Q: A leucine flanked by acidic residues sits on a strand of the target, the sporulation protein YqfC from Natroniella. How does the starting antibody Fv meet it?
Target: MGRKEEVKAKITEMFNLPQDVVLNLPRLVLIGNLDLLIENHRGIIYYSPELIKVRIYHGLILIEGSELLIEELDKDTIVINGVLNDFSFKLD
Starting design: VH: EVQLQQSGAELVKAGASVKLSCPASGLTITDYMSHWVKQRPEQGLEWIGRIDAARGRTKFDPKFQGKATITADTSSNTAYLQLSSLTSEDTAVYYCARGKGSLLDYWGQGTTLTVSS VL: DIQMTQSSSSFSVSLGDRVTITCKATEDIFNALAWYQQKPGSAPRLLISGASTLQTGVPSRFSGSGSGKDYTLSITSLQTEDVATYYCQQLFLAPYTFGGGTKLEIK

The two are predicted to dock like this:
């Protein structure tokens, strides 16, 4: 197995994380400071135009900004619009 | 001083379209969300939709998809509501409002639209 | 879509009364709720945001409470200028629906 093939195998192993680990990790996608997509959330517990709190398996995500809206919310995803100033994790 | 000075009353024939305006003063339209709300005399308040003028994005109540179009002109600092294919159901007062996100903390005086046959 | 229900469409009240207006959502809205006052011929006026935060210039006899799906607007020592229609609105997810309104009338 060549070096490139070993690197590909390691990357594949990284992306093939154990199912229970993948199911419990949130995935955040930012488009600049304007849009935030959160996958694998456990629900919203607080909303204001300046602060949104999102539950995750191991704690909370705190999203701070101005003019914040929840654009979409379903079982697996949240889309937040607005001016995003900061986000942080508050883990259990 | 902040003002949302809505356009004057409109009398329009069924089947036509109308464009209502909401010029703002004391505020820059790209700094807030512009919302539109409908009120028929006997049916209370109905949220129509909003525009984020800074990003050019809109959101509508599904009931108004295809009926309502919301635009903004940053050079004139004005939000607009266009209603198409007017019927008697469109006879109402239409409010524009400043949104702090989804919170409607300041309202225009309303524009009365009357749709005639 | 989240629906908002105000169980009473009107109340007959007397000056000085304590009045309680209720609003129920079909889903949890996490205190993303506003209360508005509207007098005939005028635009609605924001009274309360975040279920309980009184807006500047609103008399302290107004208060809001609630959580989850169930919310309340209270007026203590009712005054003549409080005769109006009161609306709740959920602000959590579009469409940002209003309750049907509750009209206060003096006996």
């Amino acid at each position: 197995m060549g070096r490139k093939e070993e690197v590909k195998a390691k990357i594949t192993e990284m992306f093939n994380l154990p199912q229970d680990v993948v199911l419990n990790l949130p995935r955040l996608v930012l488009i600049g400071n304007l849009d935030l997509l959160i996958e694998n959330h456990r629900g919203i517990i607080y909303y204001s135009p300046e602060l949104i709190k999102v539950r995750i398996y191991h704690g909370l995500i705190l999203i701070e900004g101005s003019e914040l809206l929840i654009e979409e919310l379903d079982k697996d995803t949240i889309v937040i619009n607005g001016v995003l100033n900061d986000f942080s994790f508050k883990l259990d | 001083e902040v003002q949302l000075q809505q356009s004057g009353a409109e009398l329009v024939k069924a089947g036509a379209s109308v464009k209502l305006s909401c010029p703002a003063s004391g505020l820059t339209i790209t700094d807030y969300m512009s919302h539109w709300v409908k009120q028929r005399p006997e049916q209370g308040l109905e949220w129509i939709g909003r525009i984020d003028a800074a990003r050019g994005r809109t959101k509508f109540d599904p009931k108004f998809q295809g009926k309502a179009t919301i635009t903004a002109d940053t050079s004139s600092n004005t939000a607009y509501l266009q209603l198409s294919s007017l019927t008697s159901e469109d006879t109402a007062v239409y409010y524009c409002a400043r949104g702090k996100g989804s919170l409607l903390d300041y309202w225009g005086q309303g524009t009365t639209l009357t749709v005639s046959s | 879509d989240i629906q908002m229900t105000q169980s009473s469409s009107s109340f007959s009240v007397s000056l000085g009364d304590r009045v309680t207006i209720t609003c129920k959502a079909t889903e949890d809205i996490f205190n993303a709720l506003a209360w508005y006052q509207q007098k005939p011929g005028s635009a609605p006026r924001l009274l309360i945001s975040g279920a309980s935060t009184l807006q500047t210039g609103v008399p302290s006899r107004f208060s809001g409470s609630g959580s989850g799906k169930d919310y309340t607007l209270s007026i203590t020592s009712l005054q003549t200028e409080d005769v109006a229609t009161y609306y709740c609105q959920q602000l959590f997810l579009a469409p940002y629906t209003f309750g049907g309104g509750t009209k206060l009338e003096i006996k």

A: All structures and binding effects here are inferred by computation, not observed. Numbering is sequential along each chain; HC and LC mark the antibody's heavy and light chains, and unmarked residues are the target's.

That leucine, Leu69, lies against HC Met33 and HC Arg50. In CDR-H2, HC Arg50 and HC Lys59 form salt bridges with Glu71, and HC Arg57 with Asp35. LC Phe92 and LC Leu93 in CDR-L3 cover Ile70 and Leu73.

Q: How does HC Gly99Ile + LC Phe30Asp fare?

A: It ranks far worse. HC Gly99 in CDR-H3 only grazes Glu67, and LC Phe30 in CDR-L1 brushes Ile44 and Tyr47. The candidate has no reliable pose; a charge beside those hydrophobic side chains may be unfavorable.

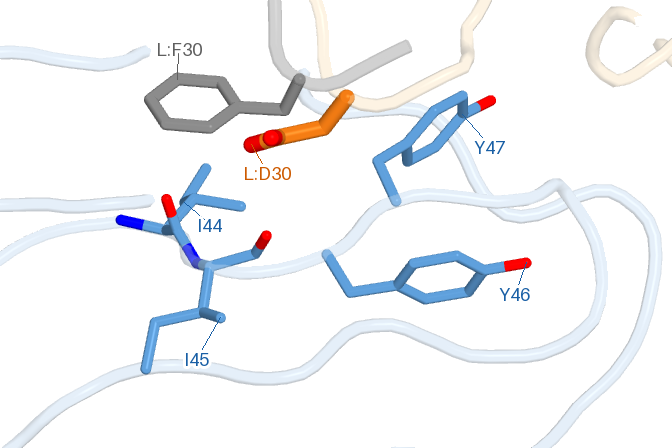
LC Phe30Asp beside Ile44, Ile45, Tyr46 and Tyr47, with the old side chain gray, the new orange and target residues blue. The close-ups each come from a single predicted structure, whose polar contacts are dashed; the text follows the consensus of the predictions, so the two can differ.

Q: What about HC Gly101Leu + LC Leu93Trp?

A: The modelled interface deteriorates sharply. Originally, the HC Gly101 backbone hydrogen-bonds to Glu67, while LC Leu93 rests on Ile70 and Leu73. Both mutations add bulk, and crowding could explain why no convincing pose remains.

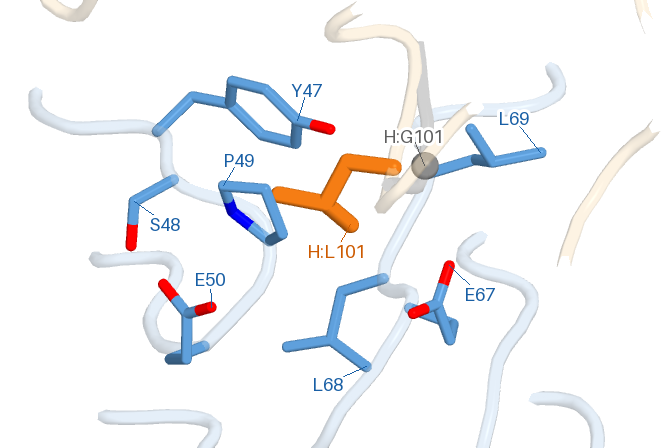
HC Gly101Leu laid onto the earlier pose, near Tyr47, Pro49, Glu67 and Leu69.

Q: And HC Asp31Leu + HC Ser102Asp?

A: This is expected to be a much weaker binder, with no dependable pose. HC Asp31 in CDR-H1 only skims Glu67, as HC Ser102 does Tyr47 and Leu69. An aspartate may suit that greasy surface poorly.

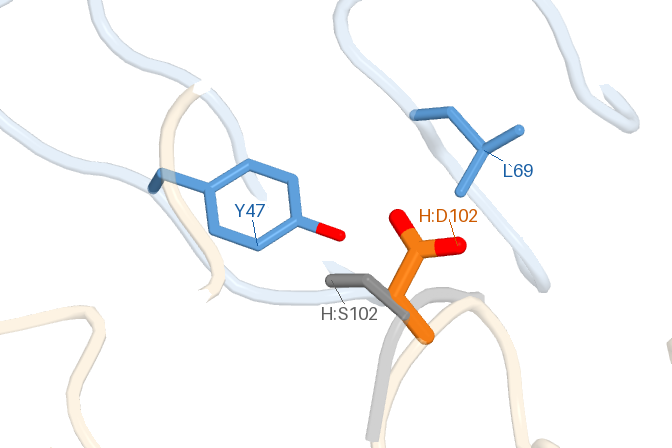
HC Ser102Asp laid onto the earlier pose, beside Tyr47 and Leu69.

Q: What does HC Met33Tyr + LC Leu93Ile do?

A: The modelled interface improves, and this becomes the working design. HC Tyr33 keeps methionine's contact with Leu69, reaches Glu67 and hydrogen-bonds to its backbone. LC Ile93 holds Ile70 but loses Leu73. HC Lys100 now meets Pro49, and HC Ser102 hydrogen-bonds to Tyr47. The ring plausibly helps, though neither mutation is isolated.

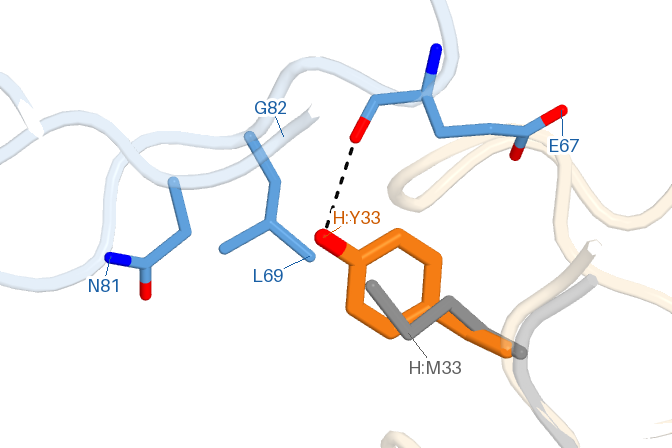
HC Met33Tyr with Glu67, Leu69, Asn81 and Gly82.

Q: How about HC Asp31Ser + HC Gly99Phe?

A: It ranks better, so both mutations carry forward. HC Phe99 presses on Leu69, which glycine did not reach, while HC Ser31 makes no lasting contact. HC Tyr33 lets go of Glu67, and HC Arg50 of Leu69. HC Lys59 gains a hydrogen bond to the Glu71 backbone, HC Ser102 meets Pro49, and LC Phe30 reaches Tyr46. Burying Leu69 and removing a negative charge near Glu67 could both contribute.

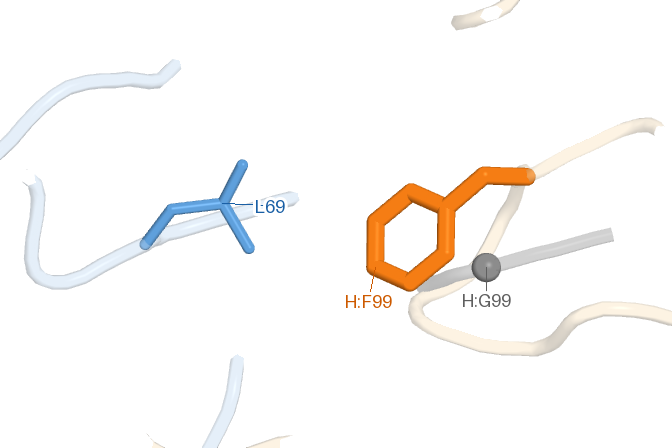
HC Gly99Phe beside Leu69.

Q: What follows from HC Tyr33Phe + HC Ser102Ala?

A: The pair is predicted to improve binding and joins the working design. Both mutations remove a hydroxyl. HC Phe33 stays on Leu69, giving up the hydrogen bond that tyrosine by now makes to Asn81, and HC Ala102 stays on Pro49. No contact is added, so a better nonpolar match is only an inference.

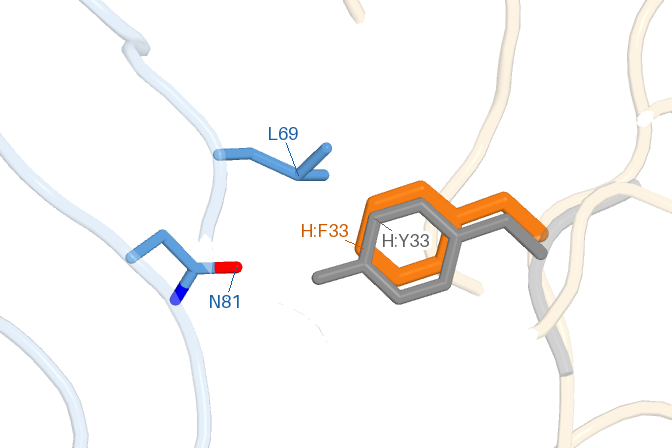
HC Tyr33Phe with Leu69 and Asn81.

Q: And HC Phe33Val + HC Arg57Phe?

A: These are expected to hurt badly. The shorter HC Val33 loses Leu69, and uncharged HC Phe57 loses the Asp35 salt bridge. HC Arg55 pairs with Asp35 instead, but HC Lys100 loses its salt bridge to Glu67, HC Lys59 its bond to the Glu71 backbone, and LC Phe30 its contact with Tyr46.

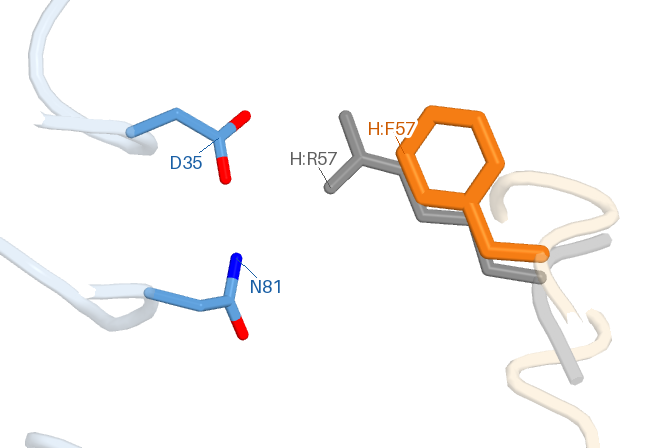
HC Arg57Phe near Asp35 and Asn81.

Q: Where does HC Arg55Gly + HC Gly101Ser land?

A: It ranks worse. HC Ser101 keeps the backbone bond to Glu67 and adds another hydrogen bond to it, but glycine cannot replace the long HC Arg55 side chain against Leu34. That loss may outweigh the gain, or serine itself may fit poorly.

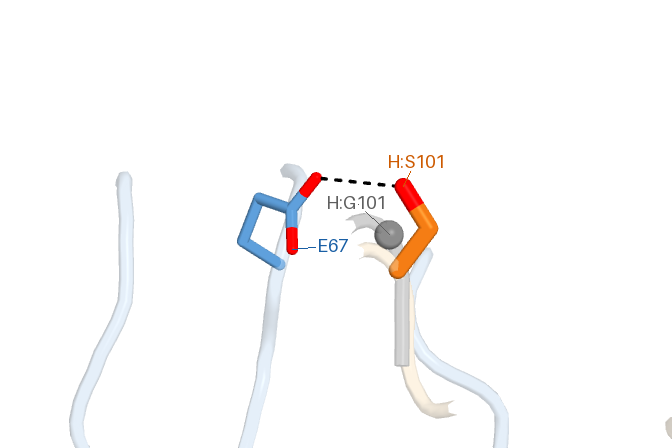
HC Gly101Ser beside Glu67.

Q: What happens with HC Arg50Glu + HC Phe99Leu?

A: The modelled interface deteriorates severely, leaving no credible pose. HC Arg50 pairs with Glu71, which would likely repel a glutamate, and the other mutation takes an aromatic ring off Leu69.

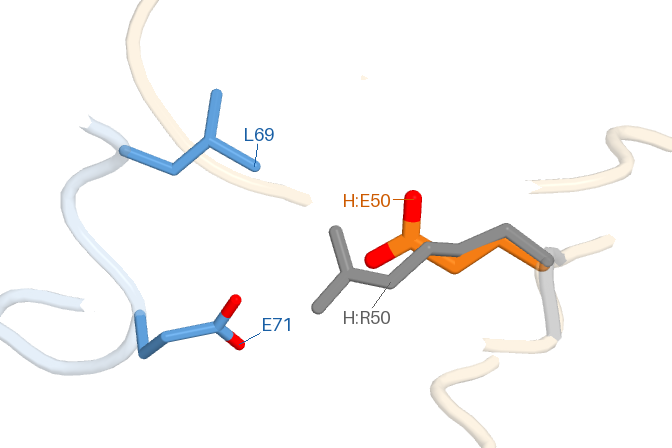
HC Arg50Glu laid onto the earlier pose, near Leu69 and Glu71.

Q: How does HC Arg57Phe + HC Lys100Pro compare?

A: It is predicted to impair binding greatly, and its placement is uncertain. The mutations remove the positive partners of Asp35 and Glu67, and proline may also distort CDR-H3.

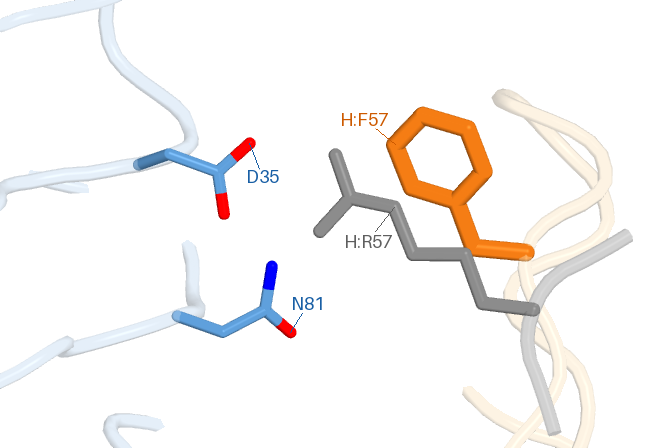
HC Arg57Phe with Asp35 and Asn81.

Q: What of HC Arg55Pro + LC Tyr96Arg?

A: A far weaker binder is expected. In the working design HC Arg55 leans on Leu34, and LC Tyr96 in CDR-L3 lightly touches Leu69. No reliable pose emerges, perhaps because proline constrains CDR-H2 or arginine brings charge beside the leucine.

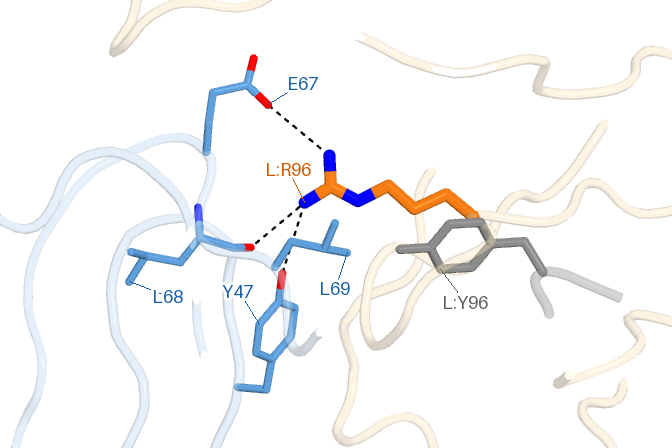
LC Tyr96Arg near Tyr47, Glu67, Leu68 and Leu69.

Q: And HC Arg55Trp + LC Phe30Ile?

A: This candidate ranks much worse, without a trustworthy pose. LC Phe30 now spans Ile44, Ile45, Tyr46 and Tyr47, a stretch isoleucine may be too small to cover. Tryptophan may also fit poorly where flexible HC Arg55 meets Leu34.

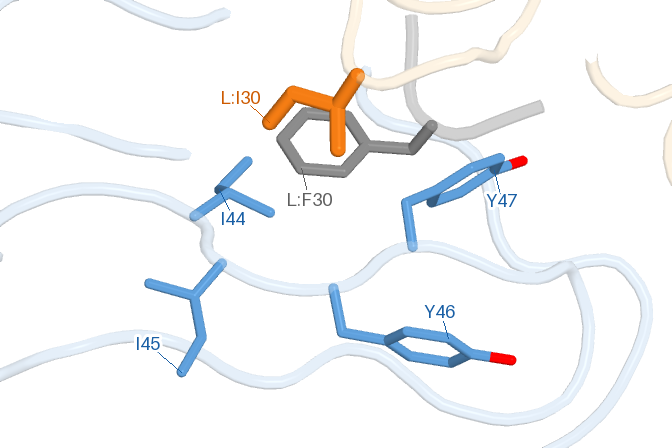
LC Phe30Ile against Ile44, Ile45, Tyr46 and Tyr47.

Q: What does HC Ala102Gln + LC Ile93Leu change?

A: The ranking is essentially unchanged, and the working design stays. HC Gln102 keeps Pro49 and adds a hydrogen bond to Tyr47, but HC Gly101 loses its bond to Glu67, possibly an even trade. LC Leu93 covers Ile70 and Leu73, as isoleucine does by this stage.

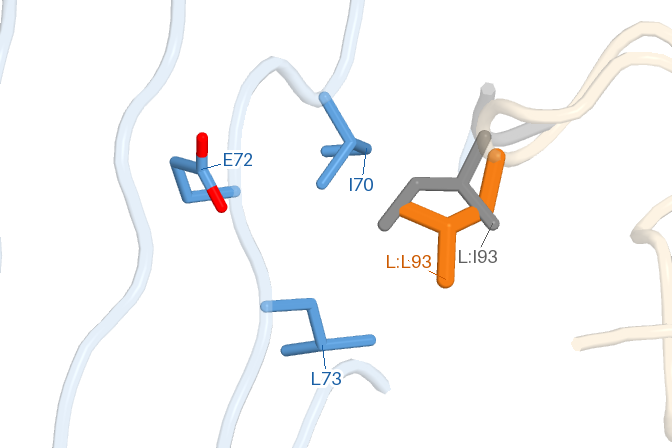
LC Ile93Leu with Ile70, Glu72 and Leu73.

Q: How about LC Phe92Leu + LC Ile93Gln?

A: They are expected to hurt substantially, and no firm pose is found. LC Phe92 nestles among Ile44, Tyr47, Ile70 and Leu73, with LC Ile93 sharing the latter pair. Shrinking one and making the other polar probably leaves this hydrophobic patch poorly covered.

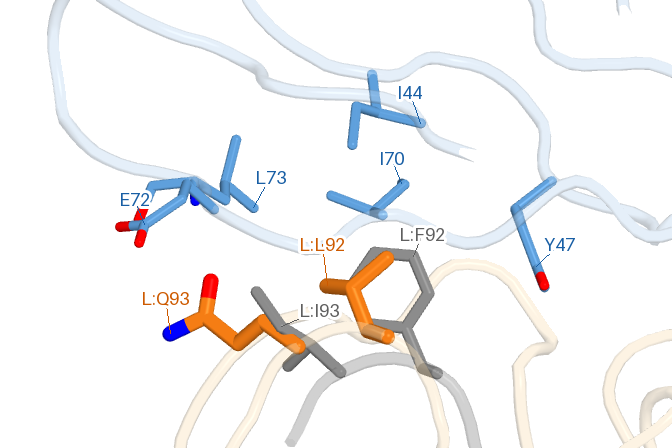
LC Phe92Leu + LC Ile93Gln with Ile44, Tyr47, Ile70, Glu72 and Leu73.

Q: And HC Phe99Gly + HC Asp105Leu?

A: The modelled interface deteriorates. HC Gly99 loses Leu69, while HC position 105 stays clear of the target either way. HC Gly101 loses its Glu67 bond and HC Ala102 leaves Pro49, although HC Arg55 gains a hydrogen bond to the Gly82 backbone and HC Lys100 settles against Glu67. The missing ring is the likelier cause.

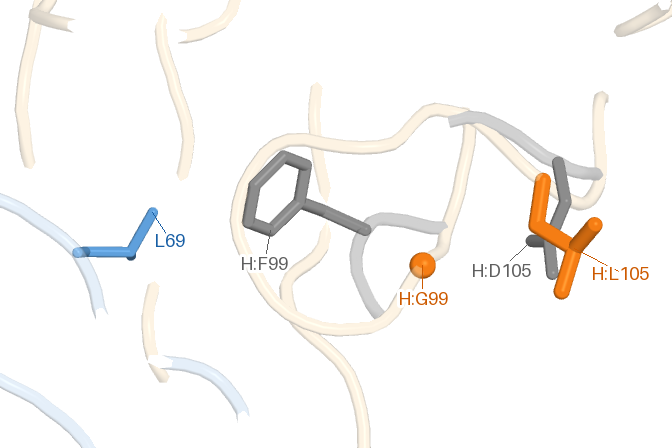
HC Phe99Gly + HC Asp105Leu, shown with Leu69.

Q: What about HC Gly101Asn + LC Tyr96Gln?

A: It ranks far worse. HC Asn101 retains the backbone bond to Glu67, and LC Gln96 grazes Leu69 as tyrosine does, so the contacts do not explain the drop.

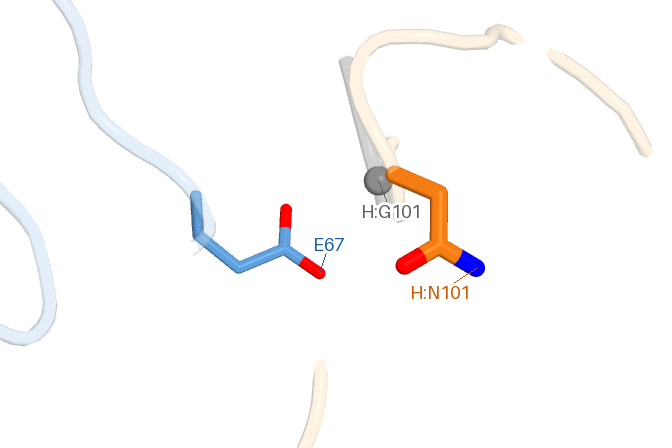
HC Gly101Asn beside Glu67.

Q: Which design comes out best overall?

A: The one carrying HC Asp31Ser + HC Met33Phe + HC Gly99Phe + HC Ser102Ala + LC Leu93Ile. It ranks far better than the start, with moderate confidence in its predicted interface.
Final design: VH: EVQLQQSGAELVKAGASVKLSCPASGLTITSYFSHWVKQRPEQGLEWIGRIDAARGRTKFDPKFQGKATITADTSSNTAYLQLSSLTSEDTAVYYCARFKGALLDYWGQGTTLTVSS VL: DIQMTQSSSSFSVSLGDRVTITCKATEDIFNALAWYQQKPGSAPRLLISGASTLQTGVPSRFSGSGSGKDYTLSITSLQTEDVATYYCQQLFIAPYTFGGGTKLEIK

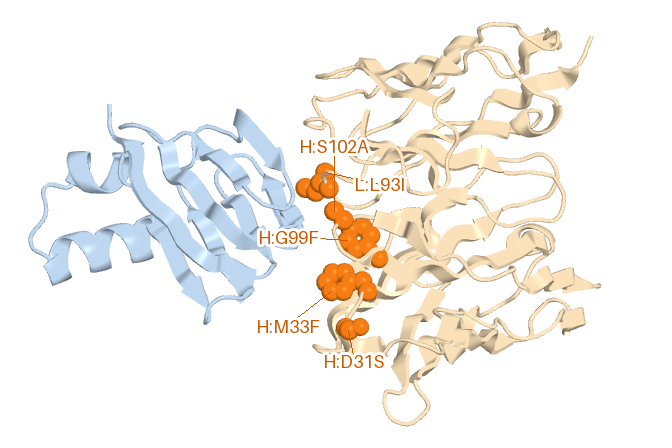
The final complex, with the target pale blue, the binder pale orange and side chains that differ from the start as orange spheres.

Q: What does this target want from a binder?

A: The predictions favor a hydrophobic center: phenylalanines at HC 33 and 99 over Leu69, LC Phe30 along Ile44 to Tyr47, and LC Phe92 with isoleucine or leucine at LC 93 over Ile70 and Leu73. Alanine or glutamine at HC 102 can meet Pro49.

Around it they favor positive side chains: HC Arg50 for Glu71, HC Arg57 for Asp35, HC Lys59 for Glu72 and HC Lys100 for Glu67, with HC Arg55 against Leu34. Every candidate replacing HC Gly101 or LC Tyr96 ranks worse.

Since mutations come in pairs, individual blame is uncertain, but the predictions argue against shrinking the aromatic residues, putting charge on the hydrophobic patches or removing the partners of the target's acidic residues.